User: The target is a type II toxin-antitoxin system RelE/ParE family toxin from Streptacidiphilus.

Target sequence: MSRRLRRRPAQIRFTESARKQVDALTDAEEVRRLDRALNELAIDPEMGVPTRFPLIRDYRNDAEGVRVIYSVSVLRSAILVAYVEA

Starting minibinder: MKETPFTVEIKGIQYLIIISEDDETGKYFVFVYEISDDGDDDADEALHAFVADSFEEAVEEAISLLQ

A model of the two together, with the target as the first chain:
Amino acid sequence: MSRRLRRRPAQIRFTESARKQVDALTDAEEVRRLDRALNELAIDPEMGVPTRFPLIRDYRNDAEGVRVIYSVSVLRSAILVAYVEA
Amino acid sequence: MKETPFTVEIKGIQYLIIISEDDETGKYFVFVYEISDDGDDDADEALHAFVADSFEEAVEEAISLLQ
């Protein structure tokens, strides 16, 4: 690991089904809450609670009503979003 | 979540399929990874991921995507 490792946000990718969920959001507040959560996950991909398989994570923010189920690439450079609630 | 991992070999390639049942929604979150023999753990994302409404559907669709 580089001593001066520069943190870069992970790339966020969506499955077809997750993309459809995002596209179905019509309330601007819902979109804003989800966008905030995704930006946080891009900066810190390990924020979601790990499942039995550490690369599959369940992010929740109950105060905002947001949930994201996603996988993290081994190098933490990308996340693949499989399911959202907002 | 209750997670069910299993492997399957299709066309000489081994895959790890992880099916996560979510008690809150009743949905199954499915992640498919390629298993590499050269020790490379495929540092990239899952090959496929999707949501299914039953365990049987999760298995059938995961296998279908690999053929």
């Amino acid at each position: 690991m580089s001593r001066r490792l520069r943190r870069r946000p992970a790339q966020i990718r969506f499955t077809e089904s997750a993309r459809k969920q995002v596209d179905a959001l019509t309330d601007a507040e819902e979109v804003r809450r989800l966008d905030r959560a995704l930006n946080e996950l891009a900066i810190d991909p390990e924020m979601g609670v790990p499942t039995r398989f550490p690369l599959i994570r369940d992010y929740r923010n109950d105060a905002e009503g947001v949930r994201v189920i996603y996988s993290v690439s081994v190098l933490r450079s990308a996340i693949l979003v499989a399911y959202v609630e907002a | 979540m209750k997670e069910t991992p299993f492997t399957v070999e299709i066309k000489g390639i081994q895959y790890l399929i992880i099916i996560s049942e979510d008690d809150e929604t009743g949905k199954y979150f499915v992640f498919v990874y390629e298993i590499s023999d050269d020790g490379d753990d495929d540092a990239d994302e899952a090959l496929h991921a999707f949501v299914a409404d039953s365990f049987e559907e999760a298995v059938e669709e995961a296998i279908s995507l690999l053929q």

All structures and binding outcomes here are computer predictions, not measurements.

What does the first trial, P5->K/A49->G, do to the binder?

Reply: The starting design has no reliable placement on the target, so neither old residue has contacts to describe. The pair is predicted to boost binding greatly and becomes the running best. K5, in the first strand, makes no lasting contact, while G49, in the fourth, grazes target T15 and L80. Removing proline may regularize the strand, and glycine may allow a closer approach, but neither mutation is tested alone.

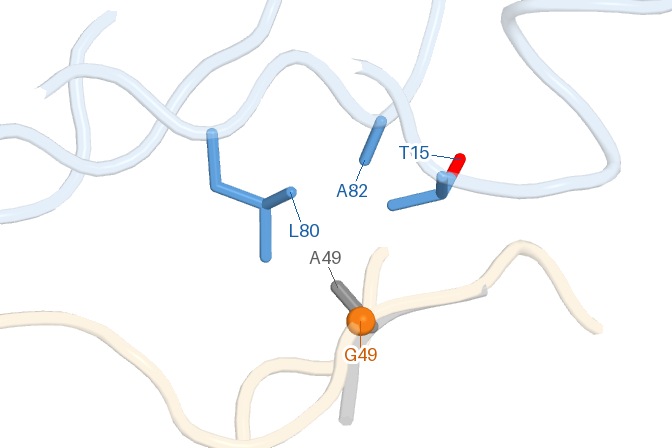
A49->G is shown with the old side chain in gray, the new residue in orange, and target T15, L80 and A82 in blue. These views use one predicted model apiece and draw its polar contacts as dashes; a bond that most other predictions lack is treated as absent in the text.

User: What about I18->P?

Reply: I18, in the second strand, rests against target F53 and I56. The mutation is predicted to diminish binding. Proline keeps those contacts, and binder Y33 gains one with target L55, so the contacts do not explain the loss. Proline's poor fit to strand geometry might.

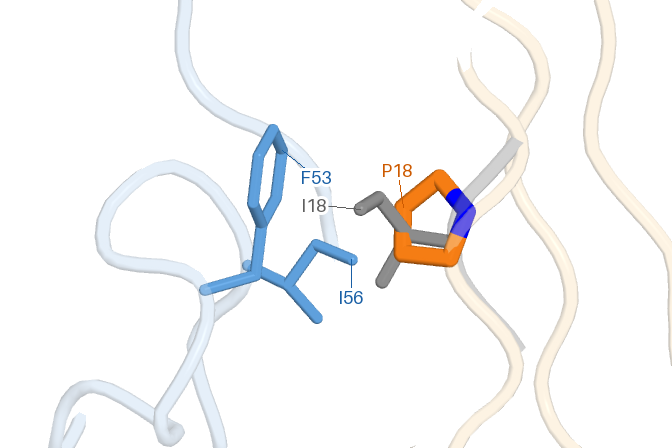
I18->P is shown with target F53 and I56.

User: How does E3->S/I18->D fare?

Reply: E3 lies against target T51 and R52, hydrogen bonding to T51 and the backbone of R52 and F53, while I18 meets target F53 and I56. Predicted binding diminishes sharply, and the binder can no longer be placed reliably. A charge against that hydrophobic patch is a plausible cause, though the two effects cannot be separated.

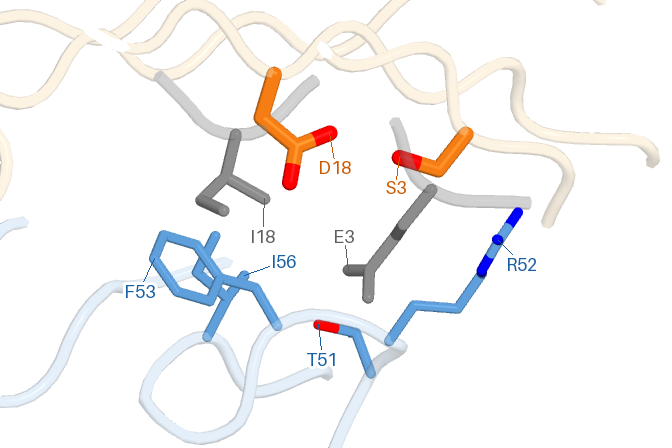
E3->S/I18->D appears with target T51, R52, F53 and I56.

User: And M1->E?

Reply: M1, at the binder's tip, leans on target D58. This mutation is predicted to diminish binding greatly. Glutamate finds no stable partner, and binder K27 loses contact with target Y83. The new acid probably gives up methionine's packing and is also repelled by D58.

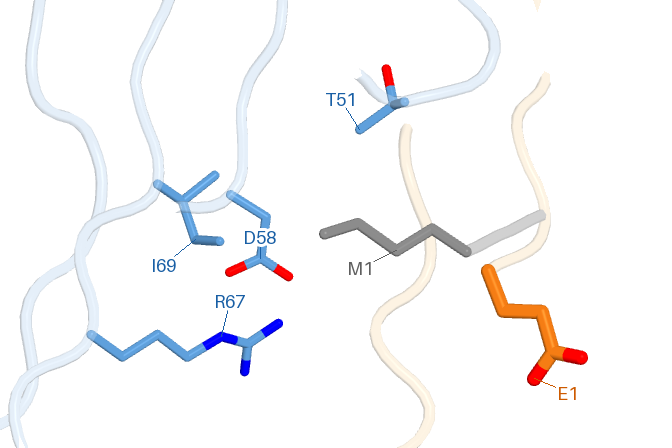
M1->E is shown with target T51, D58, R67 and I69.

User: What happens with E24->D?

Reply: E24, in a loop, forms a salt bridge with target R60. Predicted binding is essentially unchanged, so the running best stays. Aspartate makes the same bridge, suggesting that charge matters more than length here.

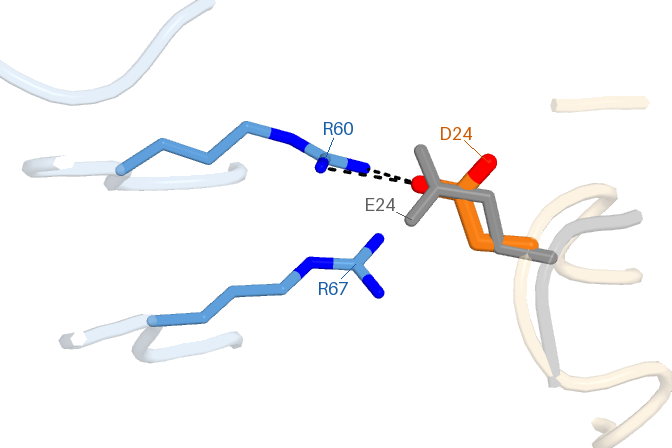
E24->D appears with target R60 and R67.

User: What does E3->V/I18->P/H48->A do?

Reply: E3 hydrogen bonds along target T51 to F53, I18 contacts target F53 and I56, and H48 brushes target L80. The combination is predicted to boost binding and becomes the running best. V3 lies against target R52 without the hydrogen bonds, while P18 and A48 keep their predecessors' contacts. Binder Y33 gains target L55, and binder A46 gains a backbone hydrogen bond to target R13. Since I18->P alone is unfavorable, the benefit presumably comes from the other mutations or from their interplay with proline.

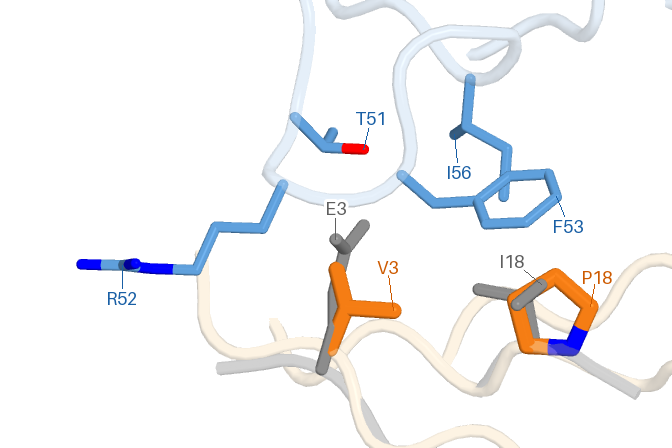
E3->V and I18->P are shown with target T51, R52, F53 and I56.

User: How about F29->Y?

Reply: F29, in the third strand, sits against target I69 and Y83. Tyrosine is predicted to diminish binding severely, leaving no dependable bound arrangement. It adds only a hydroxyl, so the site may lack room or a hydrogen bonding partner for that group.

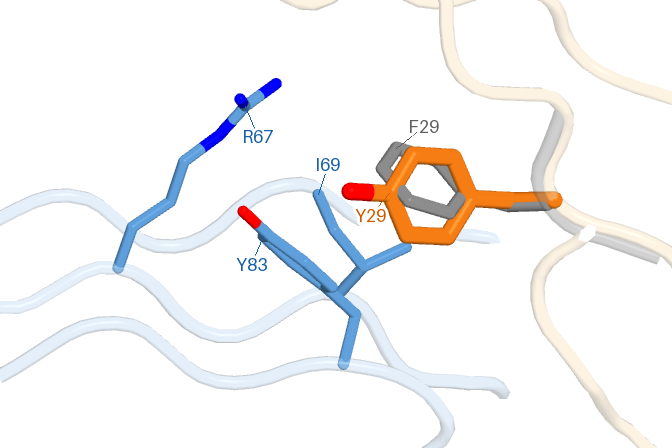
F29->Y is overlaid on the earlier design's pose, with target R67, I69 and Y83.

User: What comes of F50->D?

Reply: F50, in the fourth strand, only skims target T15 and S17. Predicted binding holds about level, and the mutation is not kept. D50 hydrogen bonds to target S17, but binder V51 loses contact with target Y83, so gain and loss may cancel.

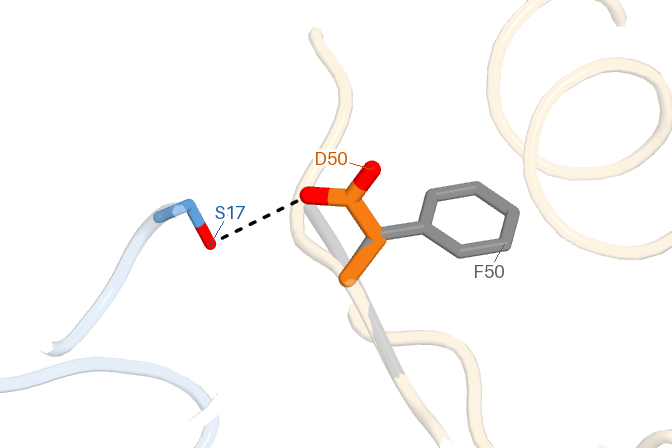
F50->D appears with target S17.

User: And A43->T/A46->L?

Reply: Both lie in a loop, where A43 grazes target F53, L55 and V74, and A46 makes the backbone hydrogen bond to target R13. Together they are predicted to diminish binding greatly. T43 brushes only V74, and L46 trades the hydrogen bond for contact with target L80. Binder D44 loses its hydrogen bond to the backbone of target V74, binder E45 its salt bridge with target R13, and binder K27 its contact with target Y83. The extra bulk may shift the loop away from its polar partners.

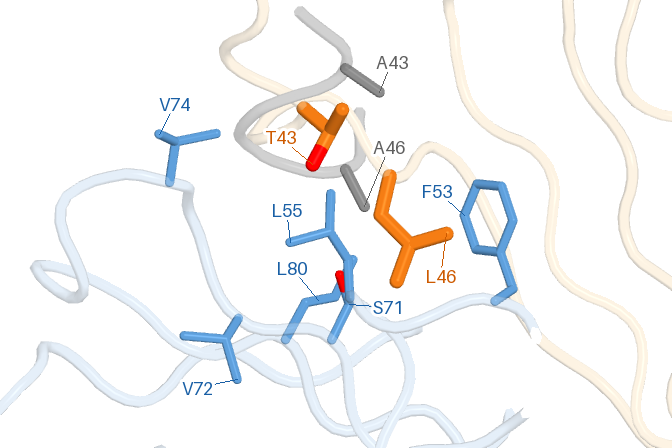
A43->T/A46->L is shown with target F53, L55, S71, V72, V74 and L80.

User: What about L16->A/E24->V?

Reply: L16, in the second strand, touches target F53, and E24 pairs with target R60. Predicted binding diminishes steeply. A16 has no persistent contact, and V24 hardly reaches R60. Both hydrophobic packing and a salt bridge disappear, and either loss could be responsible.

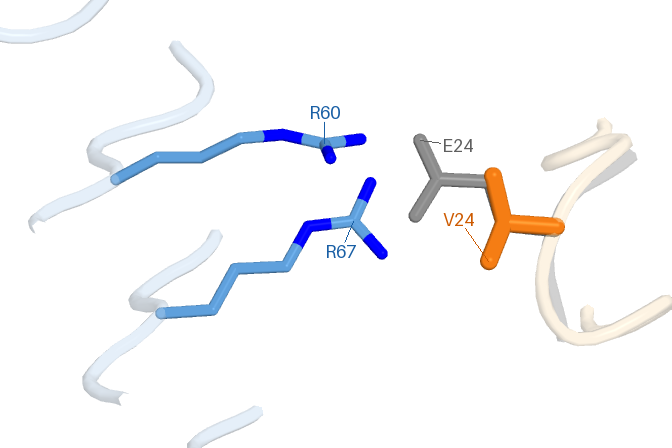
E24->V appears with target R60 and R67.

User: How does M1->N fare?

Reply: In the running best, M1 rests on target T51 and D58. Asparagine is predicted to diminish binding. It only brushes target T51 and R52, and binder D44 loses its hydrogen bond to target V74. Taken with M1->E, this suggests that the position prefers a long nonpolar side chain, beyond simply avoiding negative charge.

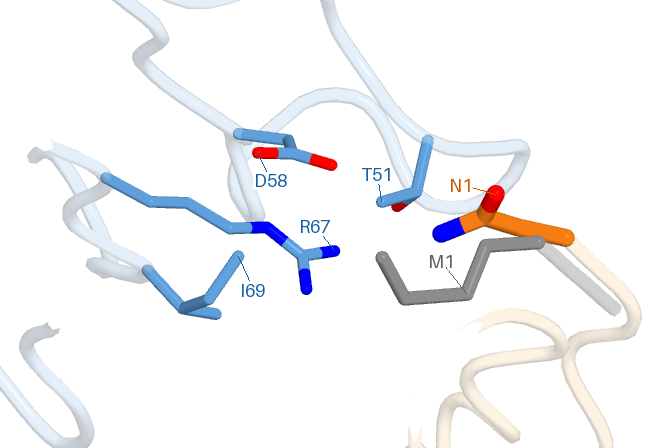
M1->N is shown with target T51, D58, R67 and I69.

User: What does V3->F/K5->F/Y33->I do?

Reply: V3 contacts target R52, and K5 now contacts target F53. Y33, in the third strand, lies against target F53 and L55 and hydrogen bonds to target S71. This set is predicted to diminish binding greatly, with no trustworthy placement remaining. The new rings may crowd the first strand, and isoleucine cannot supply tyrosine's hydrogen bond, but no single cause is isolated.

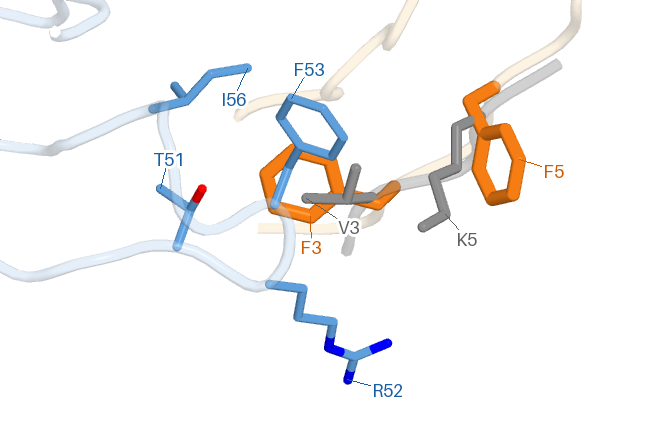
V3->F and K5->F appear with target T51, R52, F53 and I56.

User: And T25->N/F31->L/Y33->I?

Reply: T25, in a loop, lightly touches target R67, Y83 and E85. F31, in the third strand, nestles among target I56, Y70, S71, L80 and A82, and Y33 meets target F53, L55 and S71. Predicted binding diminishes sharply, and the binder's position becomes uncertain. Smaller aliphatic side chains probably cover this surface less well than the rings, although T25->N may contribute.

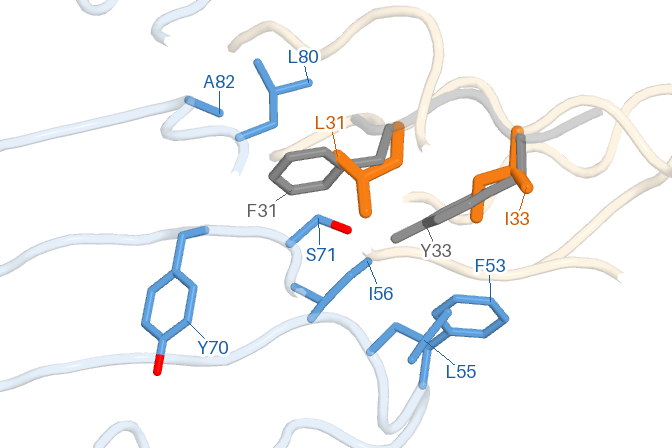
F31->L and Y33->I are overlaid on the earlier design's pose, with target F53, L55, I56, Y70, S71, L80 and A82.

User: What happens with E24->D/F31->Y/A43->P?

Reply: E24 bridges to target R60, F31 occupies the patch around target I56 and A82, and A43 skims target F53, L55 and V74. The mutations are predicted to diminish binding heavily, and no convincing complex emerges. E24->D alone is neutral on an earlier design, so suspicion falls on a buried hydroxyl at position 31 or a loop constrained by proline.

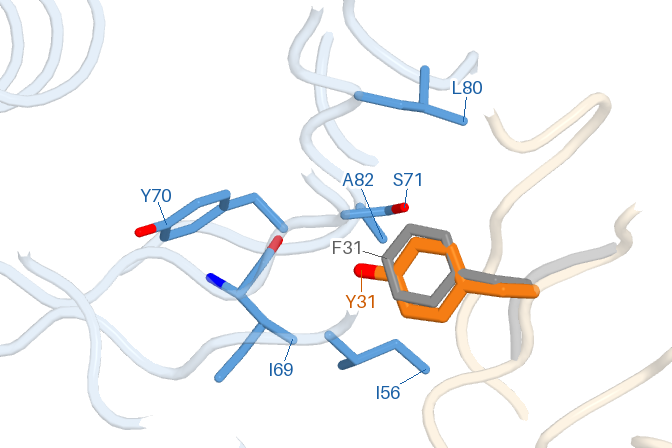
F31->Y is overlaid on the earlier design's pose, with target I56, I69, Y70, S71, L80 and A82.

User: How about E24->V/Y33->F/G49->S?

Reply: E24 pairs with target R60, Y33 contacts target F53, L55 and S71, and G49 grazes target T15 and L80. Binding is predicted to diminish greatly, with the binder's placement unresolved. Valine cannot form the salt bridge, phenylalanine lacks the hydroxyl for S71, and serine adds bulk where space may be tight. Any of these could matter.

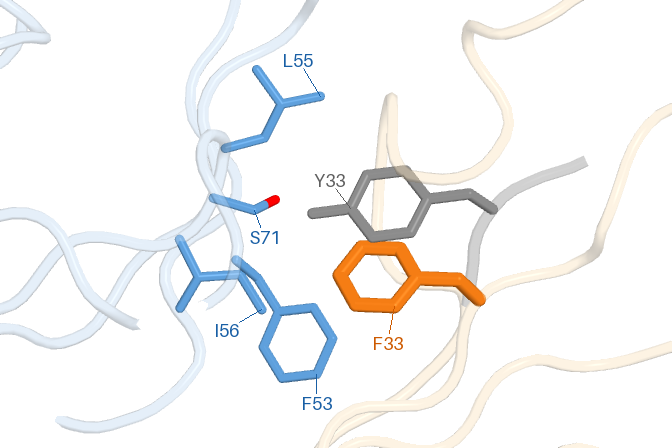
Y33->F appears with target F53, L55, I56 and S71.

User: What comes of A43->V?

Reply: A43 makes glancing contact with target F53, L55 and V74. Valine is predicted to boost binding, and this design becomes the running best. V43 touches the same residues, still lightly, so the contacts offer no clear explanation. A somewhat larger nonpolar group may suit this hydrophobic edge. The threonine and proline variants carry other mutations, so they give no clean comparison.

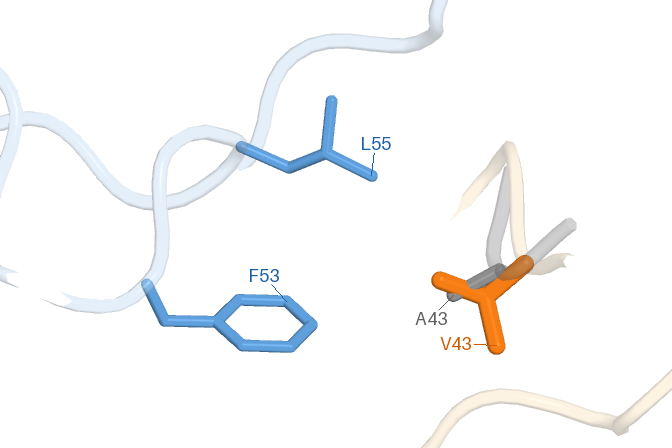
A43->V is shown with target F53 and L55.

User: What about F29->L/G49->N?

Reply: F29 presses against target I69 and Y83, and G49 brushes target T15 and L80. Predicted binding diminishes severely, leaving no credible bound structure. Leucine may underfill the ring's site, or asparagine may obstruct the close approach that glycine allows.

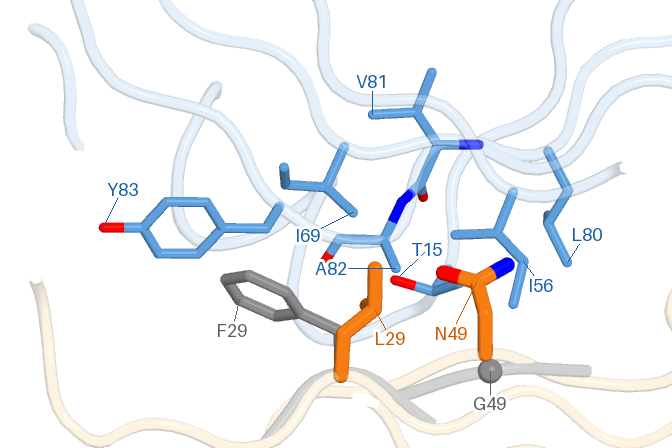
F29->L/G49->N is overlaid on the earlier design's pose, with target T15, I56, I69, L80, V81, A82 and Y83.

User: And K27->W?

Reply: K27, in the third strand, lies against target Y83. Tryptophan is predicted to diminish binding greatly, and the binder has no well-defined position. The rigid ring may not fit where flexible lysine does, and losing a positive charge near target E85 could also count.

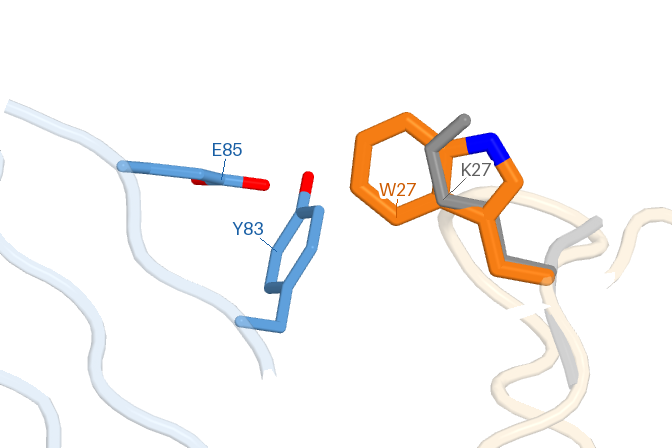
K27->W is overlaid on the earlier design's pose, with target Y83 and E85.

User: Which design is best overall, and what does this target want from a binder?

Reply: The best design carries E3->V/P5->K/I18->P/A43->V/H48->A/A49->G. Together these mutations are predicted to boost binding greatly over the start, giving a confidently modelled interface.

Its sequence is: MKVTKFTVEIKGIQYLIPISEDDETGKYFVFVYEISDDGDDDVDEALAGFVADSFEEAVEEAISLLQ

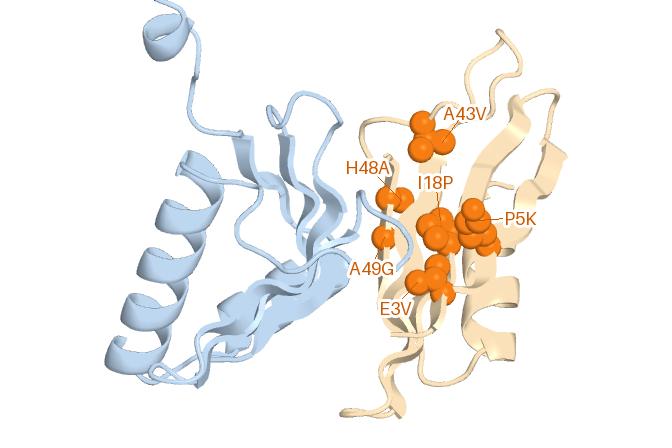
The whole final complex shows the target in pale blue, the binder in pale orange, and side chains that differ from the start as orange spheres.

The predictions favor an aromatic row on the binder's third strand: F29 against target I69 and Y83, F31 among target I56, I69, Y70, S71, L80 and A82, and Y33 against target F53 with a hydrogen bond to target S71. Binder K5, L16 and P18 add packing around F53, although proline by itself fares worse than isoleucine. Methionine is preferred at binder position 1, and lysine over tryptophan at 27.

Around this core, the favored design has acidic side chains. Binder D22 and E24 pair with target R67, and E24 also with target R60, a partner that aspartate reaches equally well. Binder E45 pairs with target R13, and binder D44 hydrogen bonds to the backbone of target V74. Valine is favored at binder position 43, and small residues appear to suit 46 and 49, though that evidence comes from combined mutations.

The predictions argue against polar replacements for M1 and a hydroxyl on F29. Less directly, they disfavor an acid at binder position 18, aliphatic replacements in the aromatic row, loss of the charge at 24, and added bulk at 46 or 49.